# Mutational analysis of a minibinder against a DUF6881 protein

The target was a DUF6881 domain-containing protein from Alphaproteobacteria.

Target sequence: MAEHSYIRVRWLHTSPDDPVDLWSELDADREEVRKVEIWSDGRVGYASIAGEVGGTCLGEVPVPALHEINLVPQFQAETITNADFEMCWIDAIRRD

Starting binder sequence: MSEEKEKKLREILEIAREALKGKKESMFDRVLFVALLIIRNGDYDKEMIYLAIRLFRDMMKKKR

The predicted pose of the binder on its target:
């Protein structure tokens, strides 16, 4: 059974050029299949296999385990539900 | 911040830049990659990790 996982990463920084909130859907190999990035001013980018908007792209490298991401002092990563991700995704594409 | 530690850190940043060369990655994914490389390859405190990430972001943005 191929199960997707859903994560949220908060990125602690003060630069306006990089996102502060990142929501990702990962496949069973932990490769990104959908992603939403949110900047401090509320601007949103998103990406899927169907396209990329707002400067957001899907990475080609599998995403590390949450405990590894959380080793980085700037990151706060957590598991979220697919429903949480879908709400974020719908809001992002509606803003487009 | 010793000169030797700073030199090793800059070498790690160059290794990360070369490893990501030609790959389509967001800035978040690039920063995550280099941060874990730093953590796995040295005994750097949080201040050095913050500095390294800032230097790396600047390095990747100057590539146009």
């Amino acid at each position: 059974m191929a199960e997707h996982s859903y994560i949220r990463v908060r990125w602690l920084h003060t630069s306006p050029d990089d996102p502060v909130d990142l929501w990702s859907e990962l496949d069973a190999d932990r490769e990104e299949v959908r992603k939403v990035e949110i900047w401090s001013d509320g601007r949103v980018g998103y990406a899927s296999i169907a396209g990329e908007v707002g400067g957001t792209c899907l990475g080609e490298v599998p995403v590390p385990a949450l405990h590894e991401i959380n080793l980085v002092p700037q990151f706060q990563a957590e598991t979220i539900t697919n429903a949480d991700f879908e709400m974020c995704w719908i809001d992002a594409i509606r803003r487009d | 911040m010793s000169e030797e530690k700073e030199k090793k850190l800059r070498e790690i940043l160059e290794i990360a830049r070369e490893a990501l060369k030609g790959k389509k990655e967001s800035m978040f994914d690039r920063v995550l990659f280099v941060a874990l490389l730093i953590i796995r390859n040295g005994d750097y405190d949080k201040e050095m990790i913050y500095l390294a990430i800032r230097l790396f972001r600047d390095m990747m943005k100057k590539k146009r």

All structures and mutational effects were computed, and none was measured experimentally.

## 1. D29T/L32A/Y50I

For the binder carrying D29T/L32A/Y50I, predicted association was on par with the starting design, which remained the template (the best design so far). Thr29 gave up a salt bridge to target Lys35 but removed a negative charge near target Glu32. Ala32 lost most packing against target Pro64, Ile69 and Phe75, and Ile50 kept only target Pro73. New contacts elsewhere, including binder Met27 with target Trp11, may have compensated.

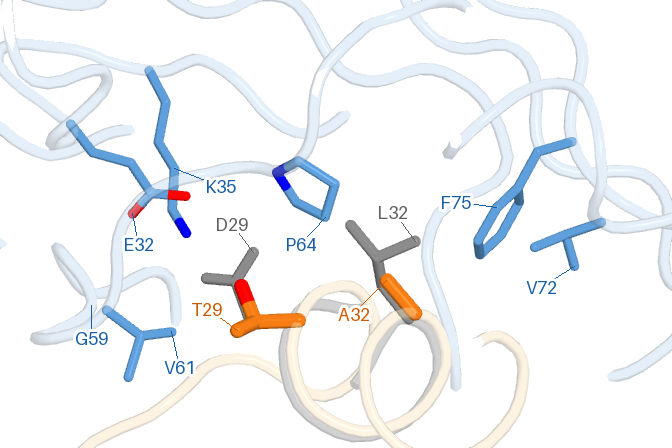
L32A and D29T near target Glu32, Lys35, Pro64 and Phe75, with old side chains gray, new ones orange and target residues blue. These views use one predicted model apiece and draw its polar contacts as dashes; the text goes by what most predictions agree on, which may be fewer bonds.

## 2. I39N/R57A/K61D

Introducing I39N/R57A/K61D sharply lowered predicted affinity, and the binder could not be placed reliably. In the template, Ile39 lay against target Leu71 and Val72, while binder Arg57 and Lys61 paired with target Asp18 and Asp17. The mutations probably weakened both hydrophobic packing and charge pairing.

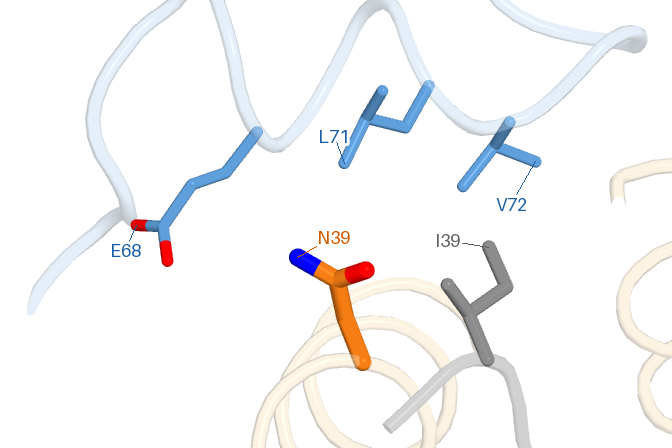
I39N beside target Glu68, Leu71 and Val72.

## 3. K24R/K46H/I49A

With K24R/K46H/I49A, computed binding worsened. Arg24 preserved the salt bridge to target Glu52, and His46 still met target Pro73. However, Ala49 no longer reached that proline, and binder Ile39 lost target Val72, suggesting that thinner packing was responsible.

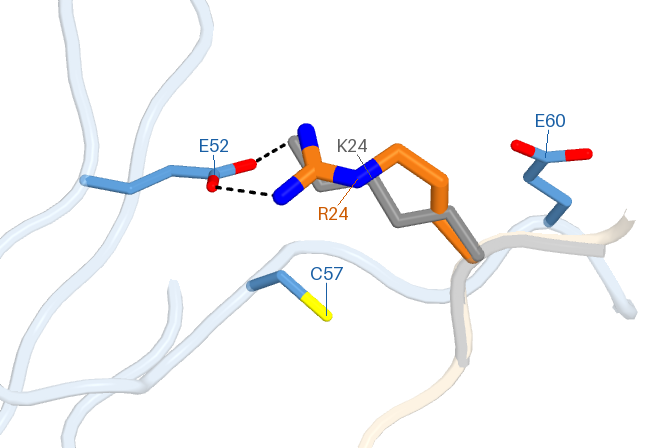
K24R with target Glu52, Cys57 and Glu60.

## 4. F28A/D29E/Y50N

F28A/D29E/Y50N was an upgrade to predicted binding and became the template. Ala28 retained target Trp11 and Leu22 but lost Val9 and Phe75, the latter now contacted by binder Val31. Glu29 kept the salt bridge to target Lys35, while Asn50 only grazed target Pro73 and Gln74, where tyrosine had rested. These contacts did not readily explain the gain.

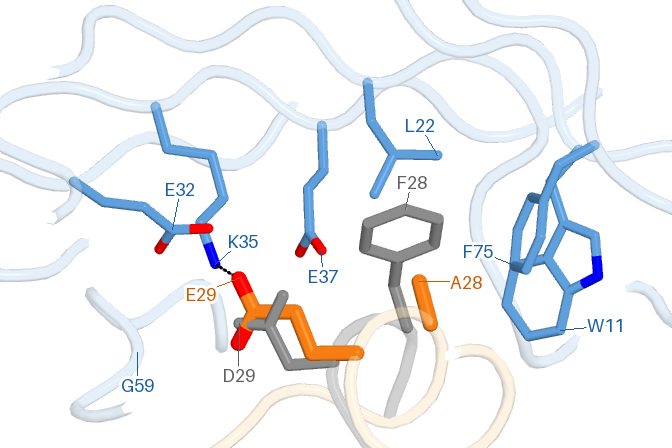
F28A and D29E among target Trp11, Leu22, Glu32, Lys35 and Phe75.

## 5. E25L/A28E/N50Q

The E25L/A28E/N50Q variant's modelled affinity was lower than the template's. Leu25 stayed against target Gly59 and Val61 but lost hydrogen bonds to the target backbone, and binder Gln50 remained peripheral. Glu28 placed a carboxylate among target Trp11, Leu22 and Phe75, where the cost of shedding water offered a plausible explanation.

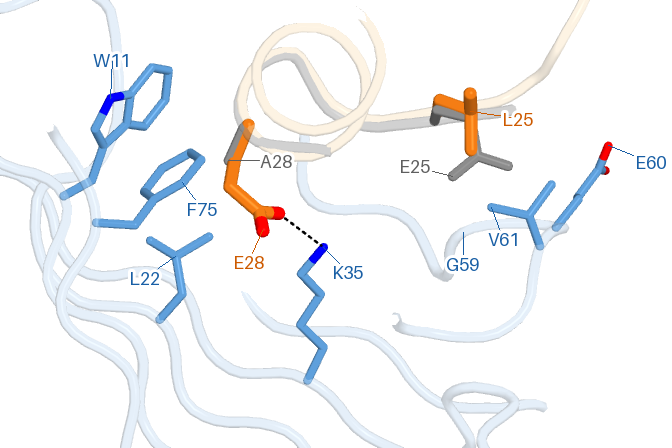
E25L and A28E with target Trp11, Leu22, Gly59, Val61 and Phe75.

## 6. M27K/L36K/R57S

For M27K/L36K/R57S, predicted association was strongly disfavored relative to the template, with no dependable binding geometry. Met27 had contacted target Trp11 and Asp18, and Leu36 target Pro64 and Val72. Lysines probably suited the nonpolar partners poorly, and serine could not reproduce Arg57's salt bridge to target Asp18.

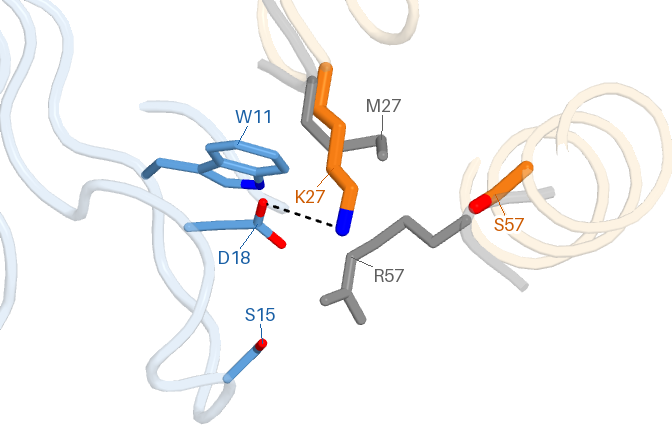
M27K and R57S near target Trp11, Ser15 and Asp18.

## 7. A28L/L36K

Introducing A28L/L36K greatly lowered predicted affinity, and the binder shifted. Leu28 met target Trp11 and Leu22, as alanine had. Lys36 lost the leucine's packing against target Pro64 and Val72 and formed no salt bridge to nearby Glu68, making it the likelier cause.

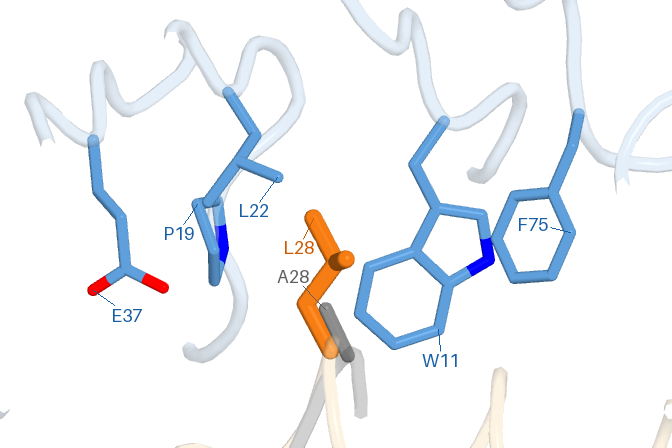
A28L beside target Trp11, Leu22 and Phe75.

## 8. L32Y/I49F/N50F

With L32Y/I49F/N50F, computed binding worsened markedly. Contacts nevertheless expanded: Tyr32 added target Val9 and Val63, Phe49 added target Val72, and Phe50 settled against target Pro73 and Gln74. The binder also moved, suggesting that the three aromatic rings did not fit the original arrangement.

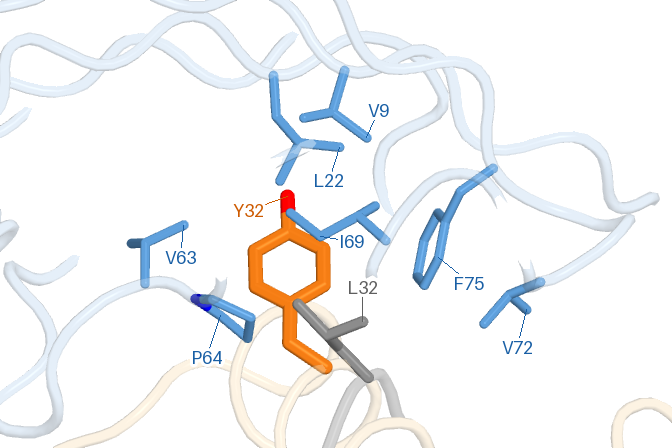
L32Y among target Val9, Val63, Pro64, Ile69 and Phe75.

## 9. S26Y/A35K/N50D

S26Y/A35K/N50D was a severe downgrade to predicted binding and left the binder's placement uncertain. Ser26 had lightly touched target Lys35, Glu37 and Cys57, and binder Ala35 had rested on target Val72. Larger side chains may have crowded both sites, although the new charge at binder position 50 could also have contributed.

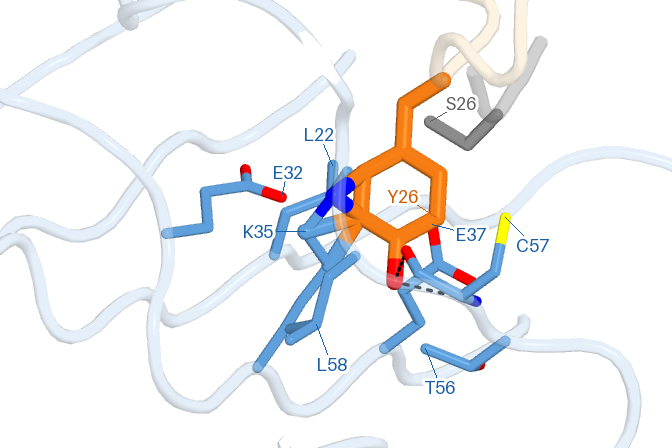
S26Y near target Lys35, Glu37 and Cys57.

## 10. V31W/N50T/I53P

The V31W/N50T/I53P variant's modelled affinity was far below the template's, and no credible complex emerged. Val31 had fitted against target Trp11 and Phe75, and Ile53 against target Gln74, whereas binder Asn50 had made little contact. Tryptophan may have been too bulky, and proline, lacking a backbone amide hydrogen, may have disrupted the binder's third helix.

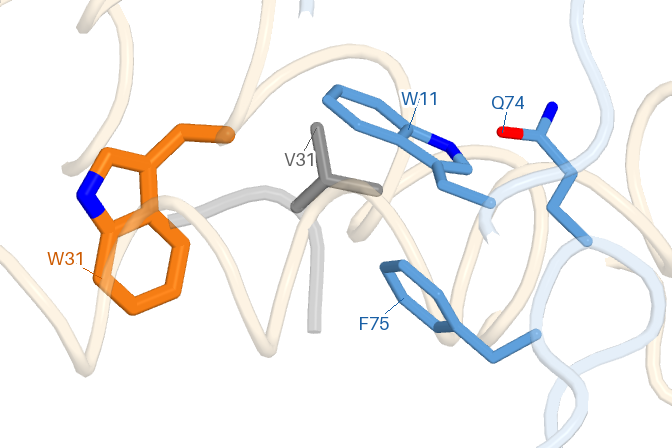
V31W, overlaid on the template's pose, with target Trp11, Gln74 and Phe75.

## 11. E14K/A28F

For E14K/A28F, predicted association matched that of the template, which was retained. Position 14, in the binder's first helix, made no persistent target contact with either residue. Phe28 regained target Val9 and Phe75 without evident benefit, suggesting that F28A alone did not account for the gain in trial 4.

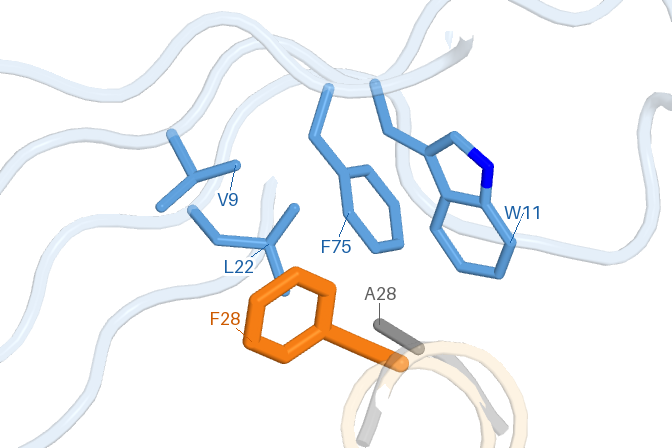
A28F among target Val9, Trp11, Leu22 and Phe75.

## 12. L32W/I39F

Introducing L32W/I39F lowered predicted affinity. Trp32 kept the leucine's partners and added target Val9, while Phe39 held target Leu71 but lost Val72. The binder was displaced, consistent with excess bulk on this face of its second helix.

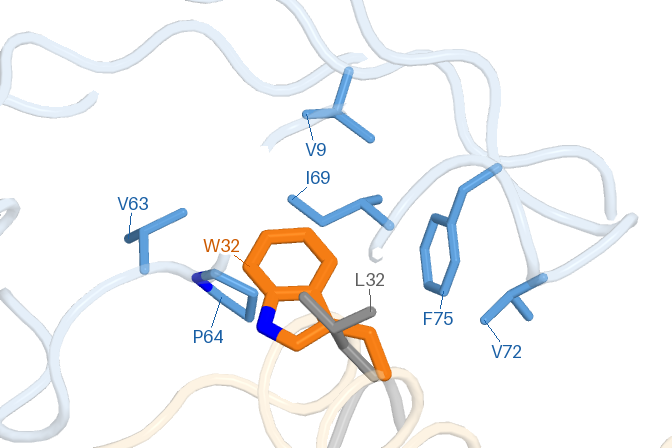
L32W with target Val9, Pro64, Ile69 and Phe75.

## 13. L32E/L36Y

With L32E/L36Y, computed binding worsened greatly, and no reliable pose was obtained. The two binder leucines had covered a hydrophobic patch formed by target Pro64, Ile69, Val72 and Phe75. A carboxylate and a larger phenolic ring were probably poor substitutes on that surface.

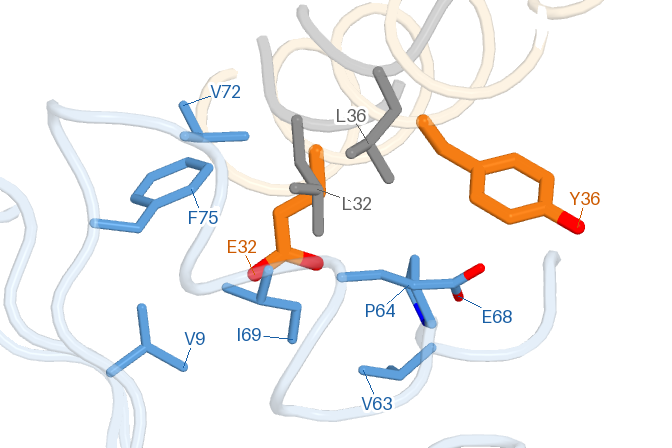
L32E and L36Y near target Pro64, Glu68, Ile69, Val72 and Phe75.

## 14. K24T/S26A/A35I

K24T/S26A/A35I was a major downgrade to predicted binding, leaving the complex poorly defined. Threonine could not maintain Lys24's salt bridge to target Glu52, and isoleucine may have overfilled the space where binder Ala35 met target Val72. Binder Ser26 had made only marginal contacts, but its contribution was not isolated.

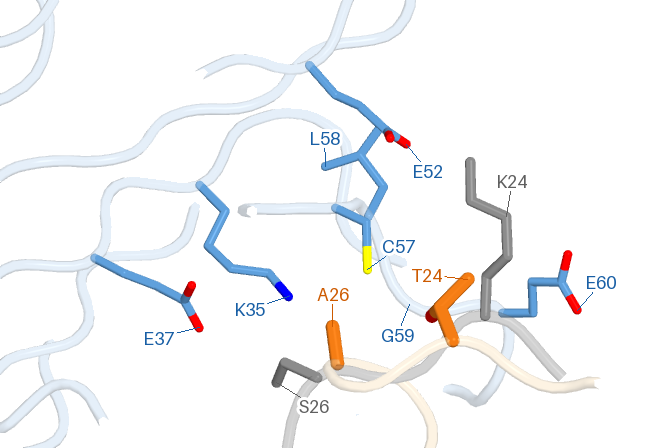
K24T and S26A, overlaid on the template's pose, with target Lys35, Glu52, Cys57 and Glu60.

## 15. K23L/E25L

The K23L/E25L variant's modelled affinity was higher than the template's, and both mutations were carried forward. Leu23 only brushed target Glu60 and Val61. Leu25 lost hydrogen bonds to the target backbone but still lay against target Gly59 and Val61, and binder Leu36 gained target Leu71. Relief of repulsion between binder Glu25 and target Glu60 may have helped, a benefit perhaps masked by A28E in trial 5.

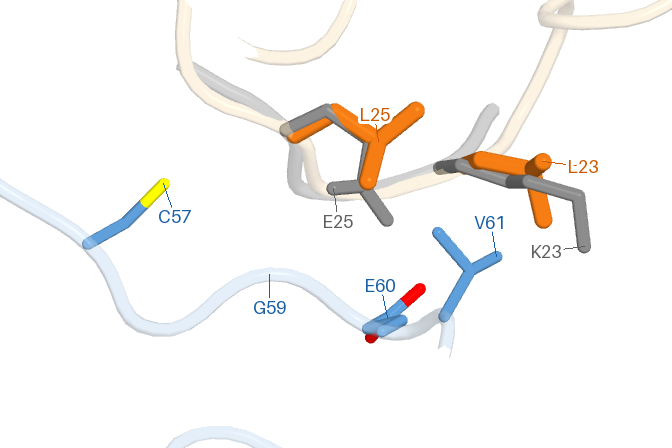
E25L and K23L beside target Gly59, Glu60 and Val61.

## 16. L32W/R57H/K61H

For L32W/R57H/K61H, predicted association was heavily disfavored relative to the new template. The histidines, largely neutral at physiological pH, gave up the salt bridges to target Asp17 and Asp18, although binder His57 hydrogen-bonded to the latter. Trp32 again reached target Val9 while binder position 39 lost target Val72. Both lost charge and added bulk were plausible causes.

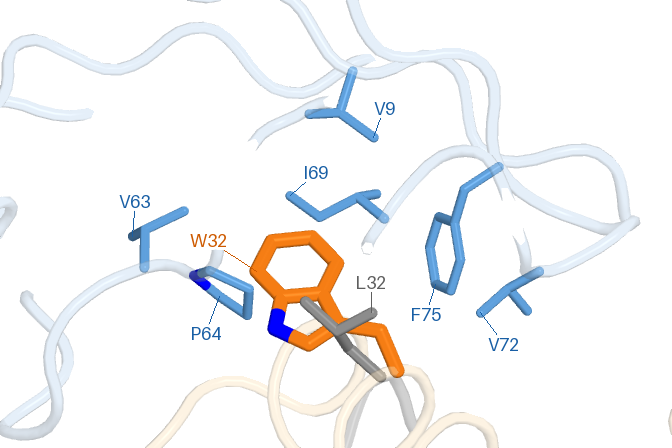
L32W among target Val9, Pro64, Ile69, Val72 and Phe75.

## 17. E29D/R40D

Introducing E29D/R40D substantially lowered predicted affinity. The respective salt bridges to target Lys35 and Glu68 disappeared, and the binder changed position. Because Asp29 had paired with target Lys35 in the starting design, the charge reversal facing target Glu68 was the more likely cause.

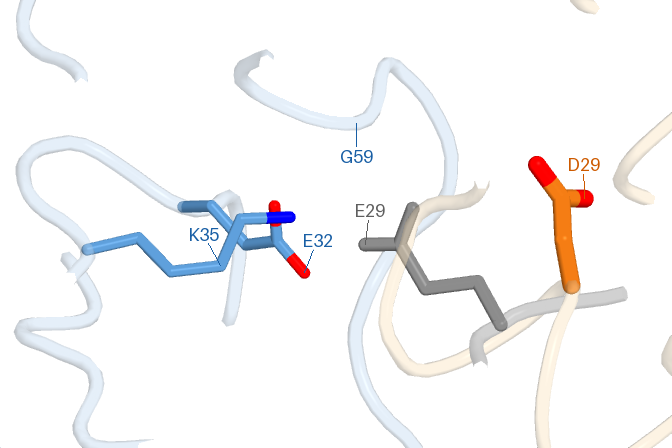
E29D near target Glu32, Lys35 and Gly59.

## 18. K8R/K46A/R57K

With K8R/K46A/R57K, computed binding improved, and the variant became the template. Binder position 8 remained outside the interface, and Ala46 preserved contact with target Pro73. Lys57 kept the salt bridge to target Asp18 and exchanged a hydrogen bond to target Ser15 for packing against Trp11. That packing may have helped, but no mutation was tested alone, and binder Met27 and Lys61 both lost contact with target Asp18.

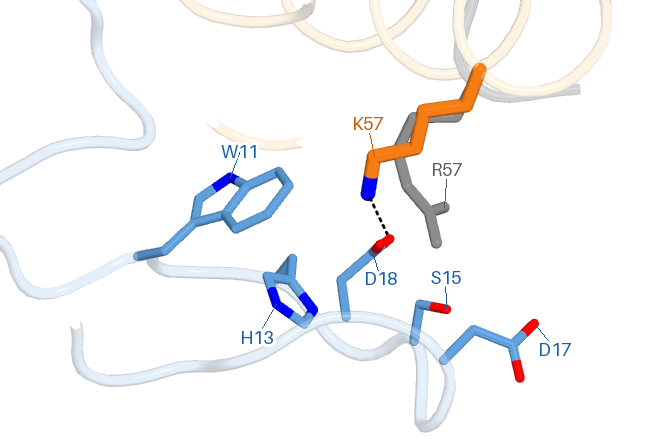
R57K with target Trp11, Ser15, Asp17 and Asp18.

## Final design and target preferences

The best design came from trial 18 and carried K8R/K23L/E25L/F28A/D29E/K46A/Y50N/R57K. Its predicted binding was far better than the starting design's, and its interface was modelled with confidence.

Final binder sequence: MSEEKEKRLREILEIAREALKGLKLSMAERVLFVALLIIRNGDYDAEMINLAIRLFKDMMKKKR

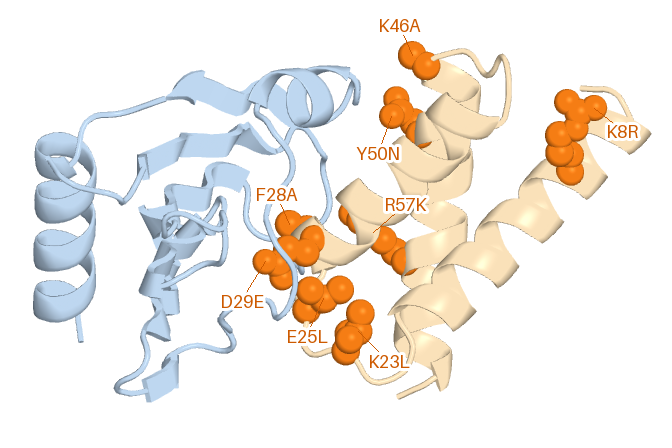
The final complex, with the target pale blue, the binder pale orange and side chains differing from the start as orange spheres.

The predictions favored a nonpolar face of moderate size on the binder's second helix. Met27, Ala28 and Val31 met target Trp11, while binder Leu32, Ala35, Leu36 and Ile39 covered target Pro64, Ile69, Leu71, Val72 and Phe75. Binder position 28 accepted alanine or phenylalanine. On the third helix, Ala46 and Ile49 rested on target Pro73, and binder Ile53 and Asn50 engaged target Gln74 through packing and a hydrogen bond, respectively.

Around this core, the predictions favored complementary charges: binder Lys24, Glu29, Arg40, Lys57 and Lys61 paired with target Glu52, Lys35, Glu68, Asp18 and Asp17, respectively. Leucines at binder loop positions 23 and 25 were favored as a pair.

Changes to avoid, inferred from combined mutations, were charges in the hydrophobic core, larger side chains at binder positions 31, 32 and 35, proline in the third helix, and loss of the basic residues facing the target's carboxylates.